The target was a bacterial RidA family protein.

Target sequence: MLHYSQAVRIGDRVEISGQGGWNDDLVVAADLEDEIAQAFRNVERILSTAGASWANVVHVNSYHVGGFPPVVNETMAALFRRYMPDHAPIWTQIGVDALGLPEMRIEIRVTAIVR

Starting minibinder sequence: GLTYEEFAAGLMNYLASLSNEELEEYKADLDALEDAIRAKADELDPDKEIVSIDADVEEEKLYFDVNVDMDVKDNSGAPPEKIILILNLAKKPN

Predicted complex (target, then binder):
């Protein structure tokens, strides 16, 4: 674990640090679809500590190692529909050479507005 | 006075400055941590009032989880604003 804030809420606005597809021991899921799904669960968990959920998310940034084979966006789209069935956030995704752990293939940060 | 963003950042910087020993002591005495946060908040901006505060410290193998949930108001007469700080503070070596 590095030294940083996981989340901050000021009034209605929640910002979180980027979440990977790791478990509590920082072990990244071996299967890419499972890693992406775990990242979504980790975002949900951190948002819930600030009184928010994916339903409040207005902005998504996702960072990907290994480019964008079809499974990446198919999985992201399926999870967006599952977690955010009643709205769609703005979304920027970027390919990168590496993330904070060598096994990571995805990192997700979000901004939420609680109303 | 500070914006709520500046106020929250000041409290986050303060919490991040705490030593391992201070965090261990606060884990055992959450009321003392809440009092320390109120004192720092008054130093940062005496025109803001912490109306309610709930602080928690949990110790993990390599870090401390520090959570602070506050309602804060200023002199405007507006309802309090919610401020929640969720920190992972790596244990300092030795």
């Amino acid at each position: 674990m590095l030294h940083y804030s996981q989340a901050v809420r000021i009034g209605d606005r929640v910002e979180i640090s980027g979440q990977g597809g790791w478990n509590d021991d920082l072990v990244v899921a071996a299967d890419l679809e499972d890693e992406i799904a775990q990242a979504f669960r980790n975002v949900e968990r951190i948002l819930s500590t600030a009184g928010a959920s994916w339903a409040n998310v207005v902005h998504v940034n996702s960072y990907h190692v290994g480019g964008f084979p079809p499974v990446v966006n198919e999985t992201m789209a399926a999870l967006f529909r599952r977690y955010m069935p009643d709205h769609a956030p703005i979304w920027t995704q970027i390919g990168v050479d590496a993330l904070g752990l060598p096994e990571m293939r995805i990192e997700i940060r979000v901004t939420a507005i609680v109303r | 006075g500070l914006t709520y963003e500046e106020f929250a950042a000041g409290l986050m910087n303060y919490l991040a400055s705490l030593s391992n020993e201070e965090l261990e002591e606060y884990k055992a005495d959450l009321d003392a941590l809440e009092d320390a946060i109120r004192a720092k908040a008054d130093e940062l901006d005496p025109d803001k009032e912490i109306v309610s505060i709930d602080a928690d410290v949990e110790e993990e193998k390599l870090y401390f989880d520090v959570n602070v949930d506050m309602d804060v108001k200023d002199n405007s007469g507006a309802p309090p604003e919610k401020i929640i700080l969720i920190l992972n503070l790596a244990k300092k070596p030795n």

Every structure and change in binding described here was predicted by computation, and none was measured.

The first candidate changed the binder's isoleucine 84 to valine. Ile84, on the third strand, made a backbone hydrogen bond with the target's Arg9 and rested against Arg9 and Ala50. The predicted verdict was neutral, and the starting design remained the incumbent, the best design so far. Valine kept the same contacts, suggesting that a slightly shorter branched side chain was enough here.

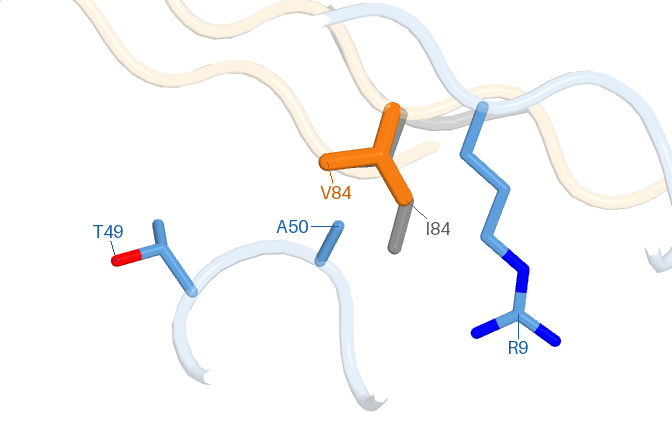
Isoleucine 84 (gray) to valine (orange), with the target's Arg9, Thr49 and Ala50 in blue. The close-ups each come from a single predicted structure, whose polar contacts are dashed; the text follows the consensus of the predictions, so the two can differ.

Next, isoleucine 83, which only grazed the target's Arg9, was changed to glutamate. Given this substitution, the binder was expected to bind worse, and the incumbent stood. The candidate could not be placed reliably on the target, so no contacts explained the loss. Glutamate favors strands less than isoleucine does and may have unsettled this one.

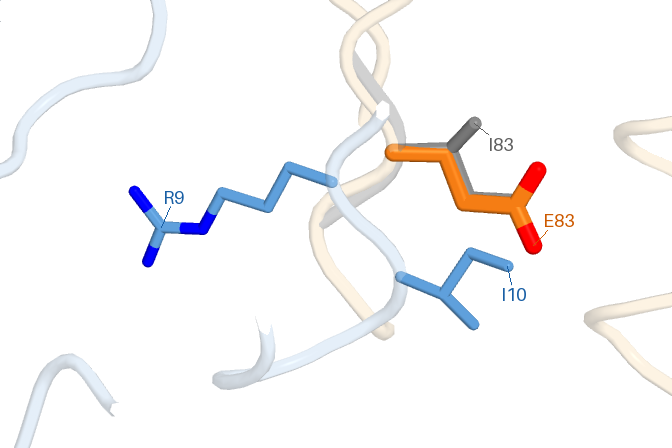
Isoleucine 83 to glutamate, near the target's Arg9 and Ile10.

A variant built from the incumbent combined alanine 16 to histidine with isoleucine 83 to tryptophan. Ala16, on the binder's first helix, lay against the target's His3, while Ile83 brushed Arg9. This was predicted to be a far weaker binder and was dropped. Its bound arrangement was uncertain, and although both side chains had grown, neither could be singled out as the cause.

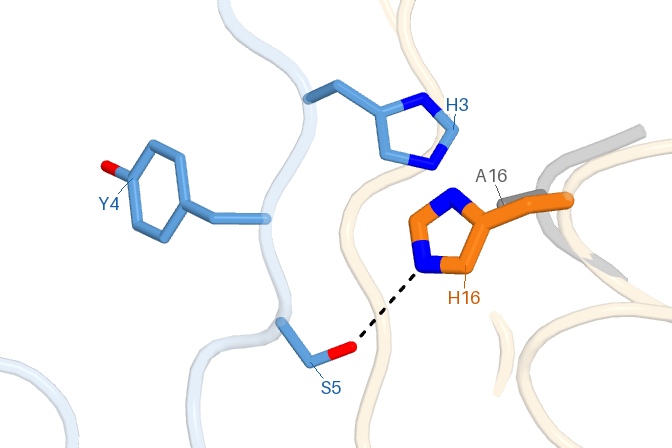
Alanine 16 to histidine, with the target's His3, Tyr4 and Ser5.

Asparagine 88 to threonine altered a third-strand residue that paired with the backbone of the target's Tyr4 and both touched and hydrogen-bonded to Gln6. The computed verdict was no real change, and the incumbent stayed. Threonine reproduced these interactions, probably because it is also small and polar.

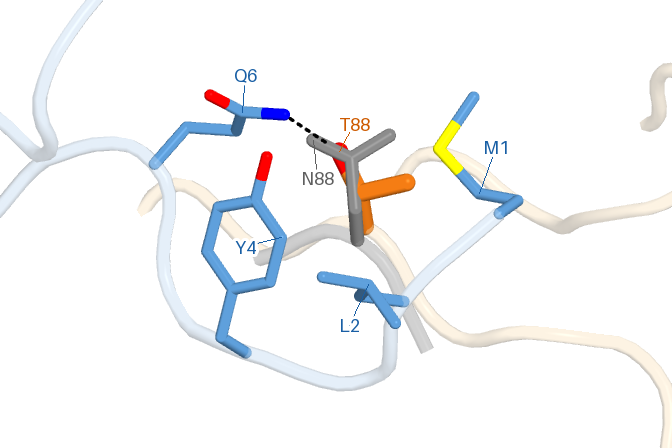
Asparagine 88 to threonine, with the target's Met1, Leu2, Tyr4 and Gln6.

Asparagine 88 to threonine was then paired with methionine 12 to aspartate. Met12, on the first helix, leaned on the target's Val8, while Asn88 met Tyr4 and Gln6. With both substitutions, the binder was expected to bind much as before, and neither was kept. Thr88 again preserved its contacts. Asp12 left Val8 and hydrogen-bonded to the target's Ser5, which may have offset the lost hydrophobic contact.

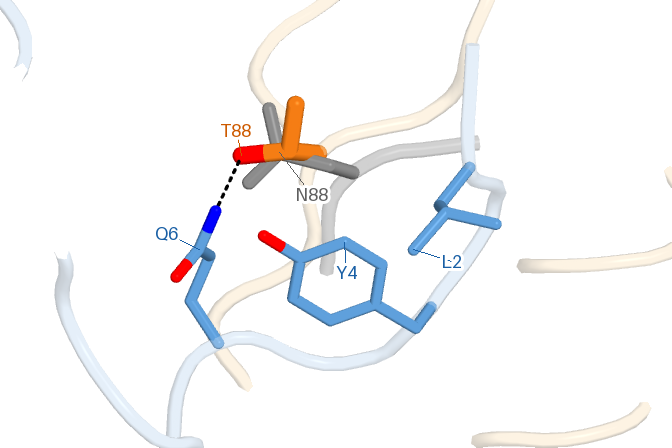
Asparagine 88 to threonine in the paired candidate, with the target's Leu2, Tyr4 and Gln6.

Another variant took asparagine 67 to valine, at a second-strand position with no lasting contact with the target. It was predicted to be the stronger binder and became the incumbent. Val67 settled against Thr49 on a target helix. Valine suits strands and offers a nonpolar surface to threonine's methyl group, and either property could have helped.

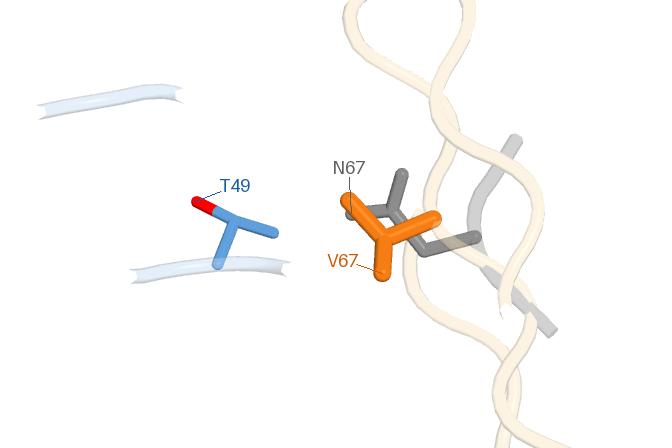
Asparagine 67 to valine, beside the target's Thr49.

With Val67 in place, glutamate 60 to lysine was evaluated together with asparagine 88 to methionine. Glu60, in a binder loop, had no consistent partner, and Asn88 now only skimmed the target's Tyr4 and Gln6. The predicted verdict was a gain, and both substitutions were carried forward. Lys60 formed a salt bridge with the target's Asp24, and Met88 lay against Gln6. Elsewhere, the binder's Tyr63 gained a hydrogen bond to the backbone of Asp24, and its Ile86 reached Gln6. Charge complementarity and fuller packing were both plausible causes, but their shares could not be separated.

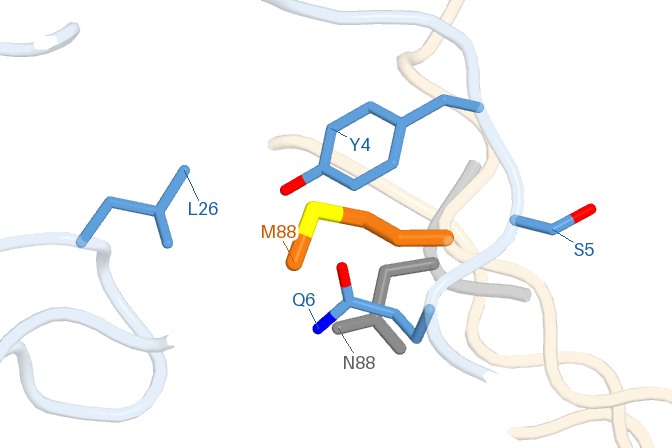
Asparagine 88 to methionine, with the target's Tyr4, Ser5, Gln6 and Leu26.

Methionine 88 to tyrosine replaced the side chain now resting on the target's Gln6. Given tyrosine, the binder was expected to bind about equally well, so Met88 stayed. The ring also lay against Gln6, suggesting that this position had room for quite different shapes.

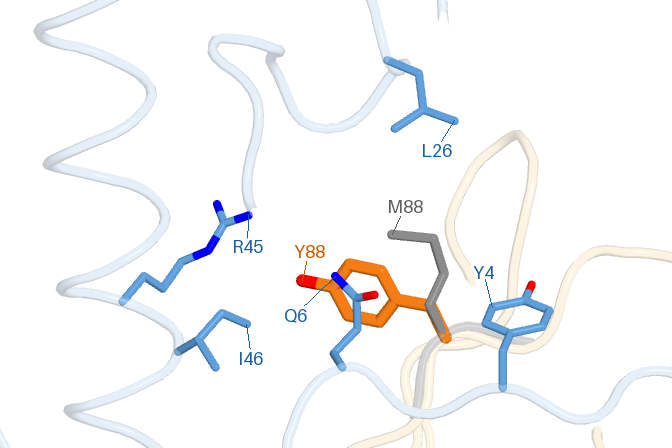
Methionine 88 to tyrosine, with the target's Tyr4, Gln6, Leu26, Arg45 and Ile46.

The valine 67 to threonine variant altered the incumbent's contact with the target's Thr49. It was modelled as neither stronger nor weaker, and valine was retained. Thr67 still sat against Thr49. Threonine has nearly the shape of valine, so a compact, branched side chain seemed to matter more than a wholly nonpolar one.

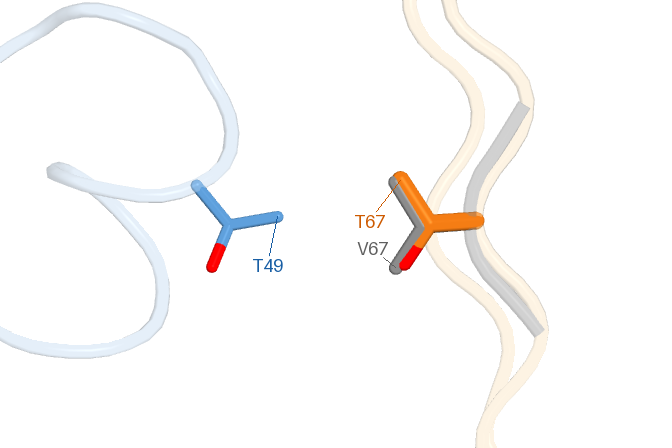
Valine 67 to threonine, beside the target's Thr49.

Tyrosine 63 to arginine and isoleucine 86 to histidine came together. Tyr63, on the second strand, hydrogen-bonded to the backbone of the target's Asp24 and touched Leu26. Ile86, on the third, paired with the backbone of the target's Gln6 and Ala7 and nestled among those residues, Thr49 and Ala50. The computed verdict was a large loss, and the incumbent held.

Arg63 scarcely reached Asp24 and no longer met Leu26. His86 kept the backbone pairing and hydrogen-bonded to Thr49, but lost Ala50. The binder's Val67 also came off Thr49, although its Leu89 and Ala90 gained contacts with the target's His3. The new interactions apparently could not replace the lost nonpolar packing, though either substitution might have been responsible.

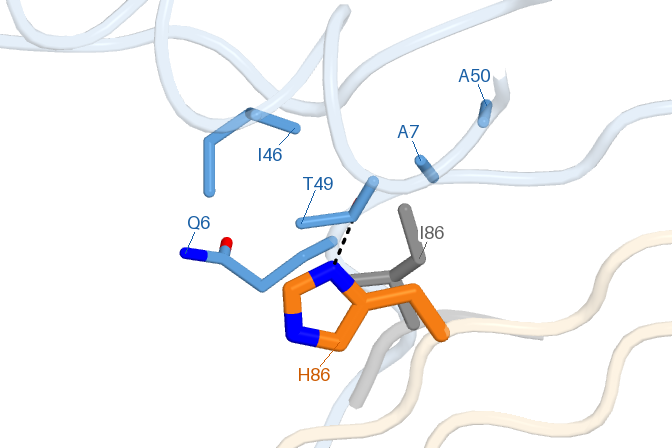
Isoleucine 86 to histidine, with the target's Gln6, Ala7, Ile46, Thr49 and Ala50.

Glutamate 81 to valine changed a third-strand residue that made only glancing contact with the target's Gly11. With this substitution, the binder was expected to bind better, and it became the incumbent. Val81 packed against the target's Ile10, a hydrophobic side chain that probably suited valine better than it suited a charged neighbor.

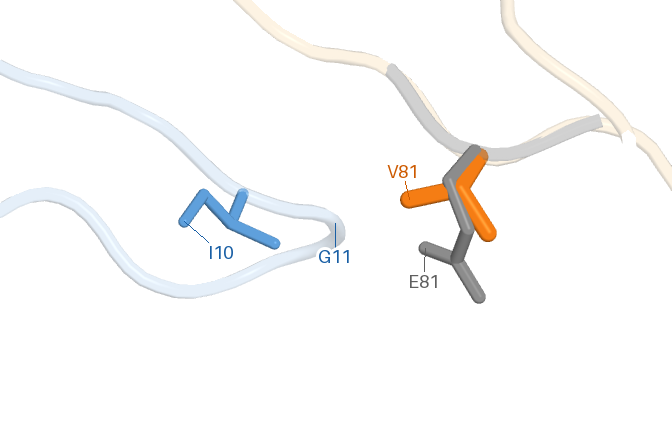
Glutamate 81 to valine, with the target's Ile10 and Gly11.

From that incumbent came isoleucine 86 to valine, shortening the side chain lodged among the target's Gln6, Ala7, Thr49 and Ala50. The variant was predicted to be about as strong and was not adopted. Val86 gave up packing with Gln6 and Ala50 but kept the backbone hydrogen bonds and its contacts with Ala7 and Thr49, which appeared sufficient.

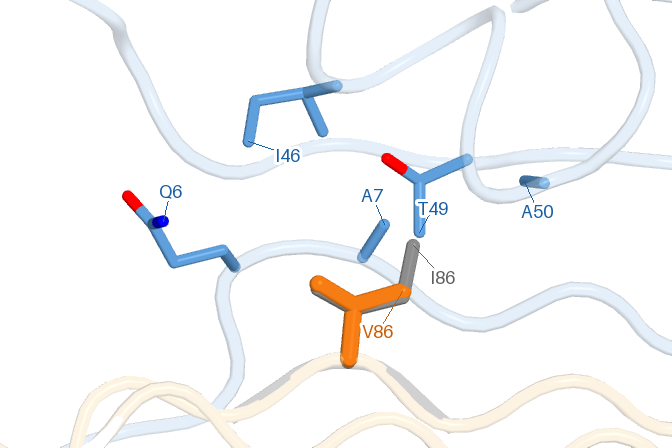
Isoleucine 86 to valine, with the target's Gln6, Ala7, Ile46, Thr49 and Ala50.

Valine 67 to histidine returned to the position facing the target's Thr49. The predicted verdict was a loss, and valine stayed. His67 still touched Thr49 and added a hydrogen bond to its backbone, but the binder's Ile86 lost its packing against Gln6. The ring may have disturbed a fit that the smaller valine and threonine both allowed.

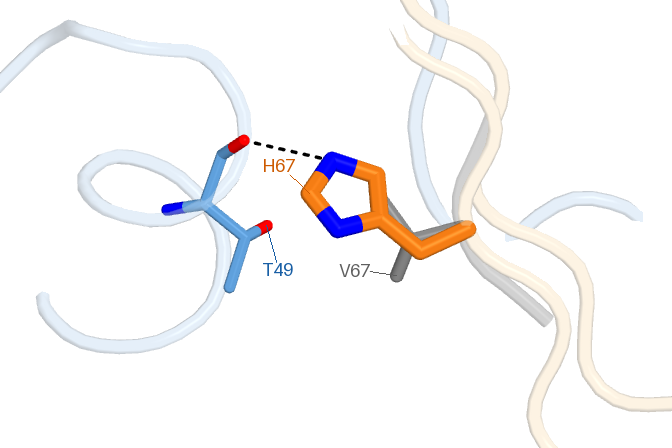
Valine 67 to histidine, beside the target's Thr49.

Methionine 12 to histidine replaced the helix residue lying against the target's Val8. Given histidine, the binder was expected to bind far worse, and the incumbent was unchanged. His12 left Val8 to touch and hydrogen-bond to Ser5, while the binder's Leu87 lost its own contact with Ser5. Aspartate had also left Val8 without a clear cost, albeit in an earlier design, so crowding by the ring around Ser5 was a likelier explanation than that departure alone.

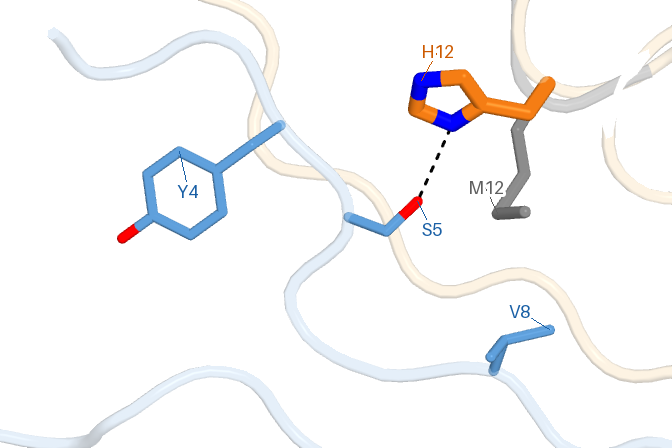
Methionine 12 to histidine, with the target's Tyr4, Ser5 and Val8.

The alanine 8 to methionine variant enlarged a first-helix residue that sat against the target's Ile10. It was modelled as a much weaker binder and was set aside. Met8 reached both Ile10 and Val8, but the binder's Met12 lost Val8. The longer side chain probably intruded where the helix already fitted closely.

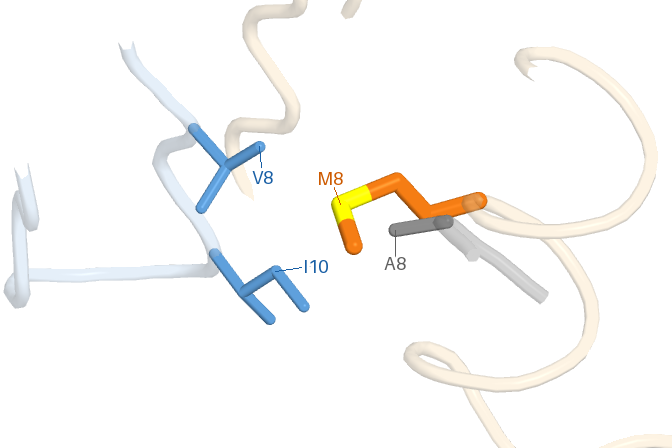
Alanine 8 to methionine, with the target's Val8 and Ile10.

Isoleucine 84 to tryptophan was combined with methionine 88 to phenylalanine. Ile84 paired with the backbone of the target's Arg9 and touched Arg9 and Ala50, while Met88 now paired with the backbone of Tyr4 and touched Leu2 and Gln6. The predicted verdict was a large loss, and neither substitution was kept.

Trp84 added contacts with the target's Thr49 and Gly51. Phe88 lay against Tyr4, Gln6 and Leu26 but lost its backbone hydrogen bond. The binder's Tyr63 let go of Asp24 and Leu26, and its Ile86 stopped packing against Gln6. Together, the larger rings seemed to make their contacts at the expense of their neighbors.

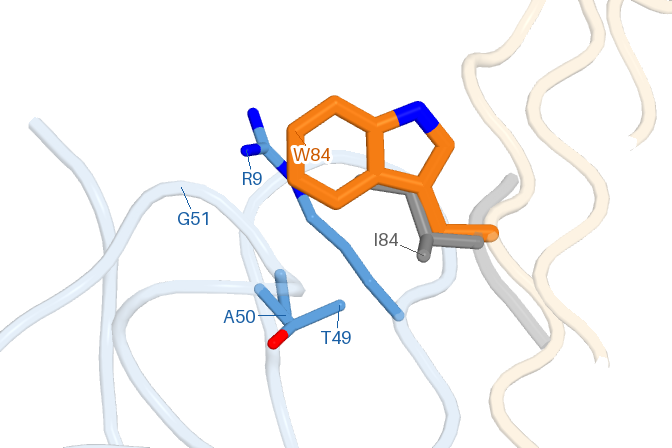
Isoleucine 84 to tryptophan, with the target's Arg9, Thr49, Ala50 and Gly51.

The best design overall carried glutamate 60 to lysine, asparagine 67 to valine, glutamate 81 to valine and asparagine 88 to methionine. It was predicted to bind far better than the start, with a confidently modelled interface.

Final sequence: GLTYEEFAAGLMNYLASLSNEELEEYKADLDALEDAIRAKADELDPDKEIVSIDADVEEKKLYFDVVVDMDVKDNSGAPPVKIILILMLAKKPN

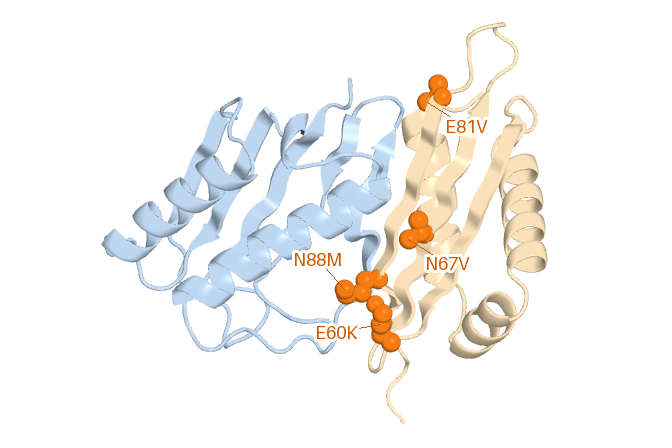
The final complex, with the target in pale blue, the binder in pale orange and the side chains that differ from the start as orange spheres.

The predictions favored a binder whose third strand paired with the target's N-terminal segment, through backbone hydrogen bonds from positions 82, 84, 86, 88 and 90. Along and beside that strand they favored compact, branched side chains: valine at 81 against the target's Ile10, isoleucine or valine at 84 against Arg9 and Ala50, either again at 86 against Ala7 and Thr49, and valine or threonine at 67 against Thr49. On the binder's helix, a small alanine at 8 suited Ile10, and methionine at 12 covered Val8, though aspartate was tolerated there. Tyrosine at 63 engaged the target's Asp24 and Leu26. Lysine at 60 and methionine at 88 were supported only as a pair; tyrosine served about as well at 88, and the Lys60 salt bridge was not among the final contacts.

The predictions disfavored methionine at binder position 8, histidine at 12 or 67, and glutamate at 83. They also went strongly against the pairs His16 with Trp83, Arg63 with His86, and Trp84 with Phe88. An added contact or hydrogen bond tended not to improve predicted binding when a larger side chain cost its neighbors their own hold on the target.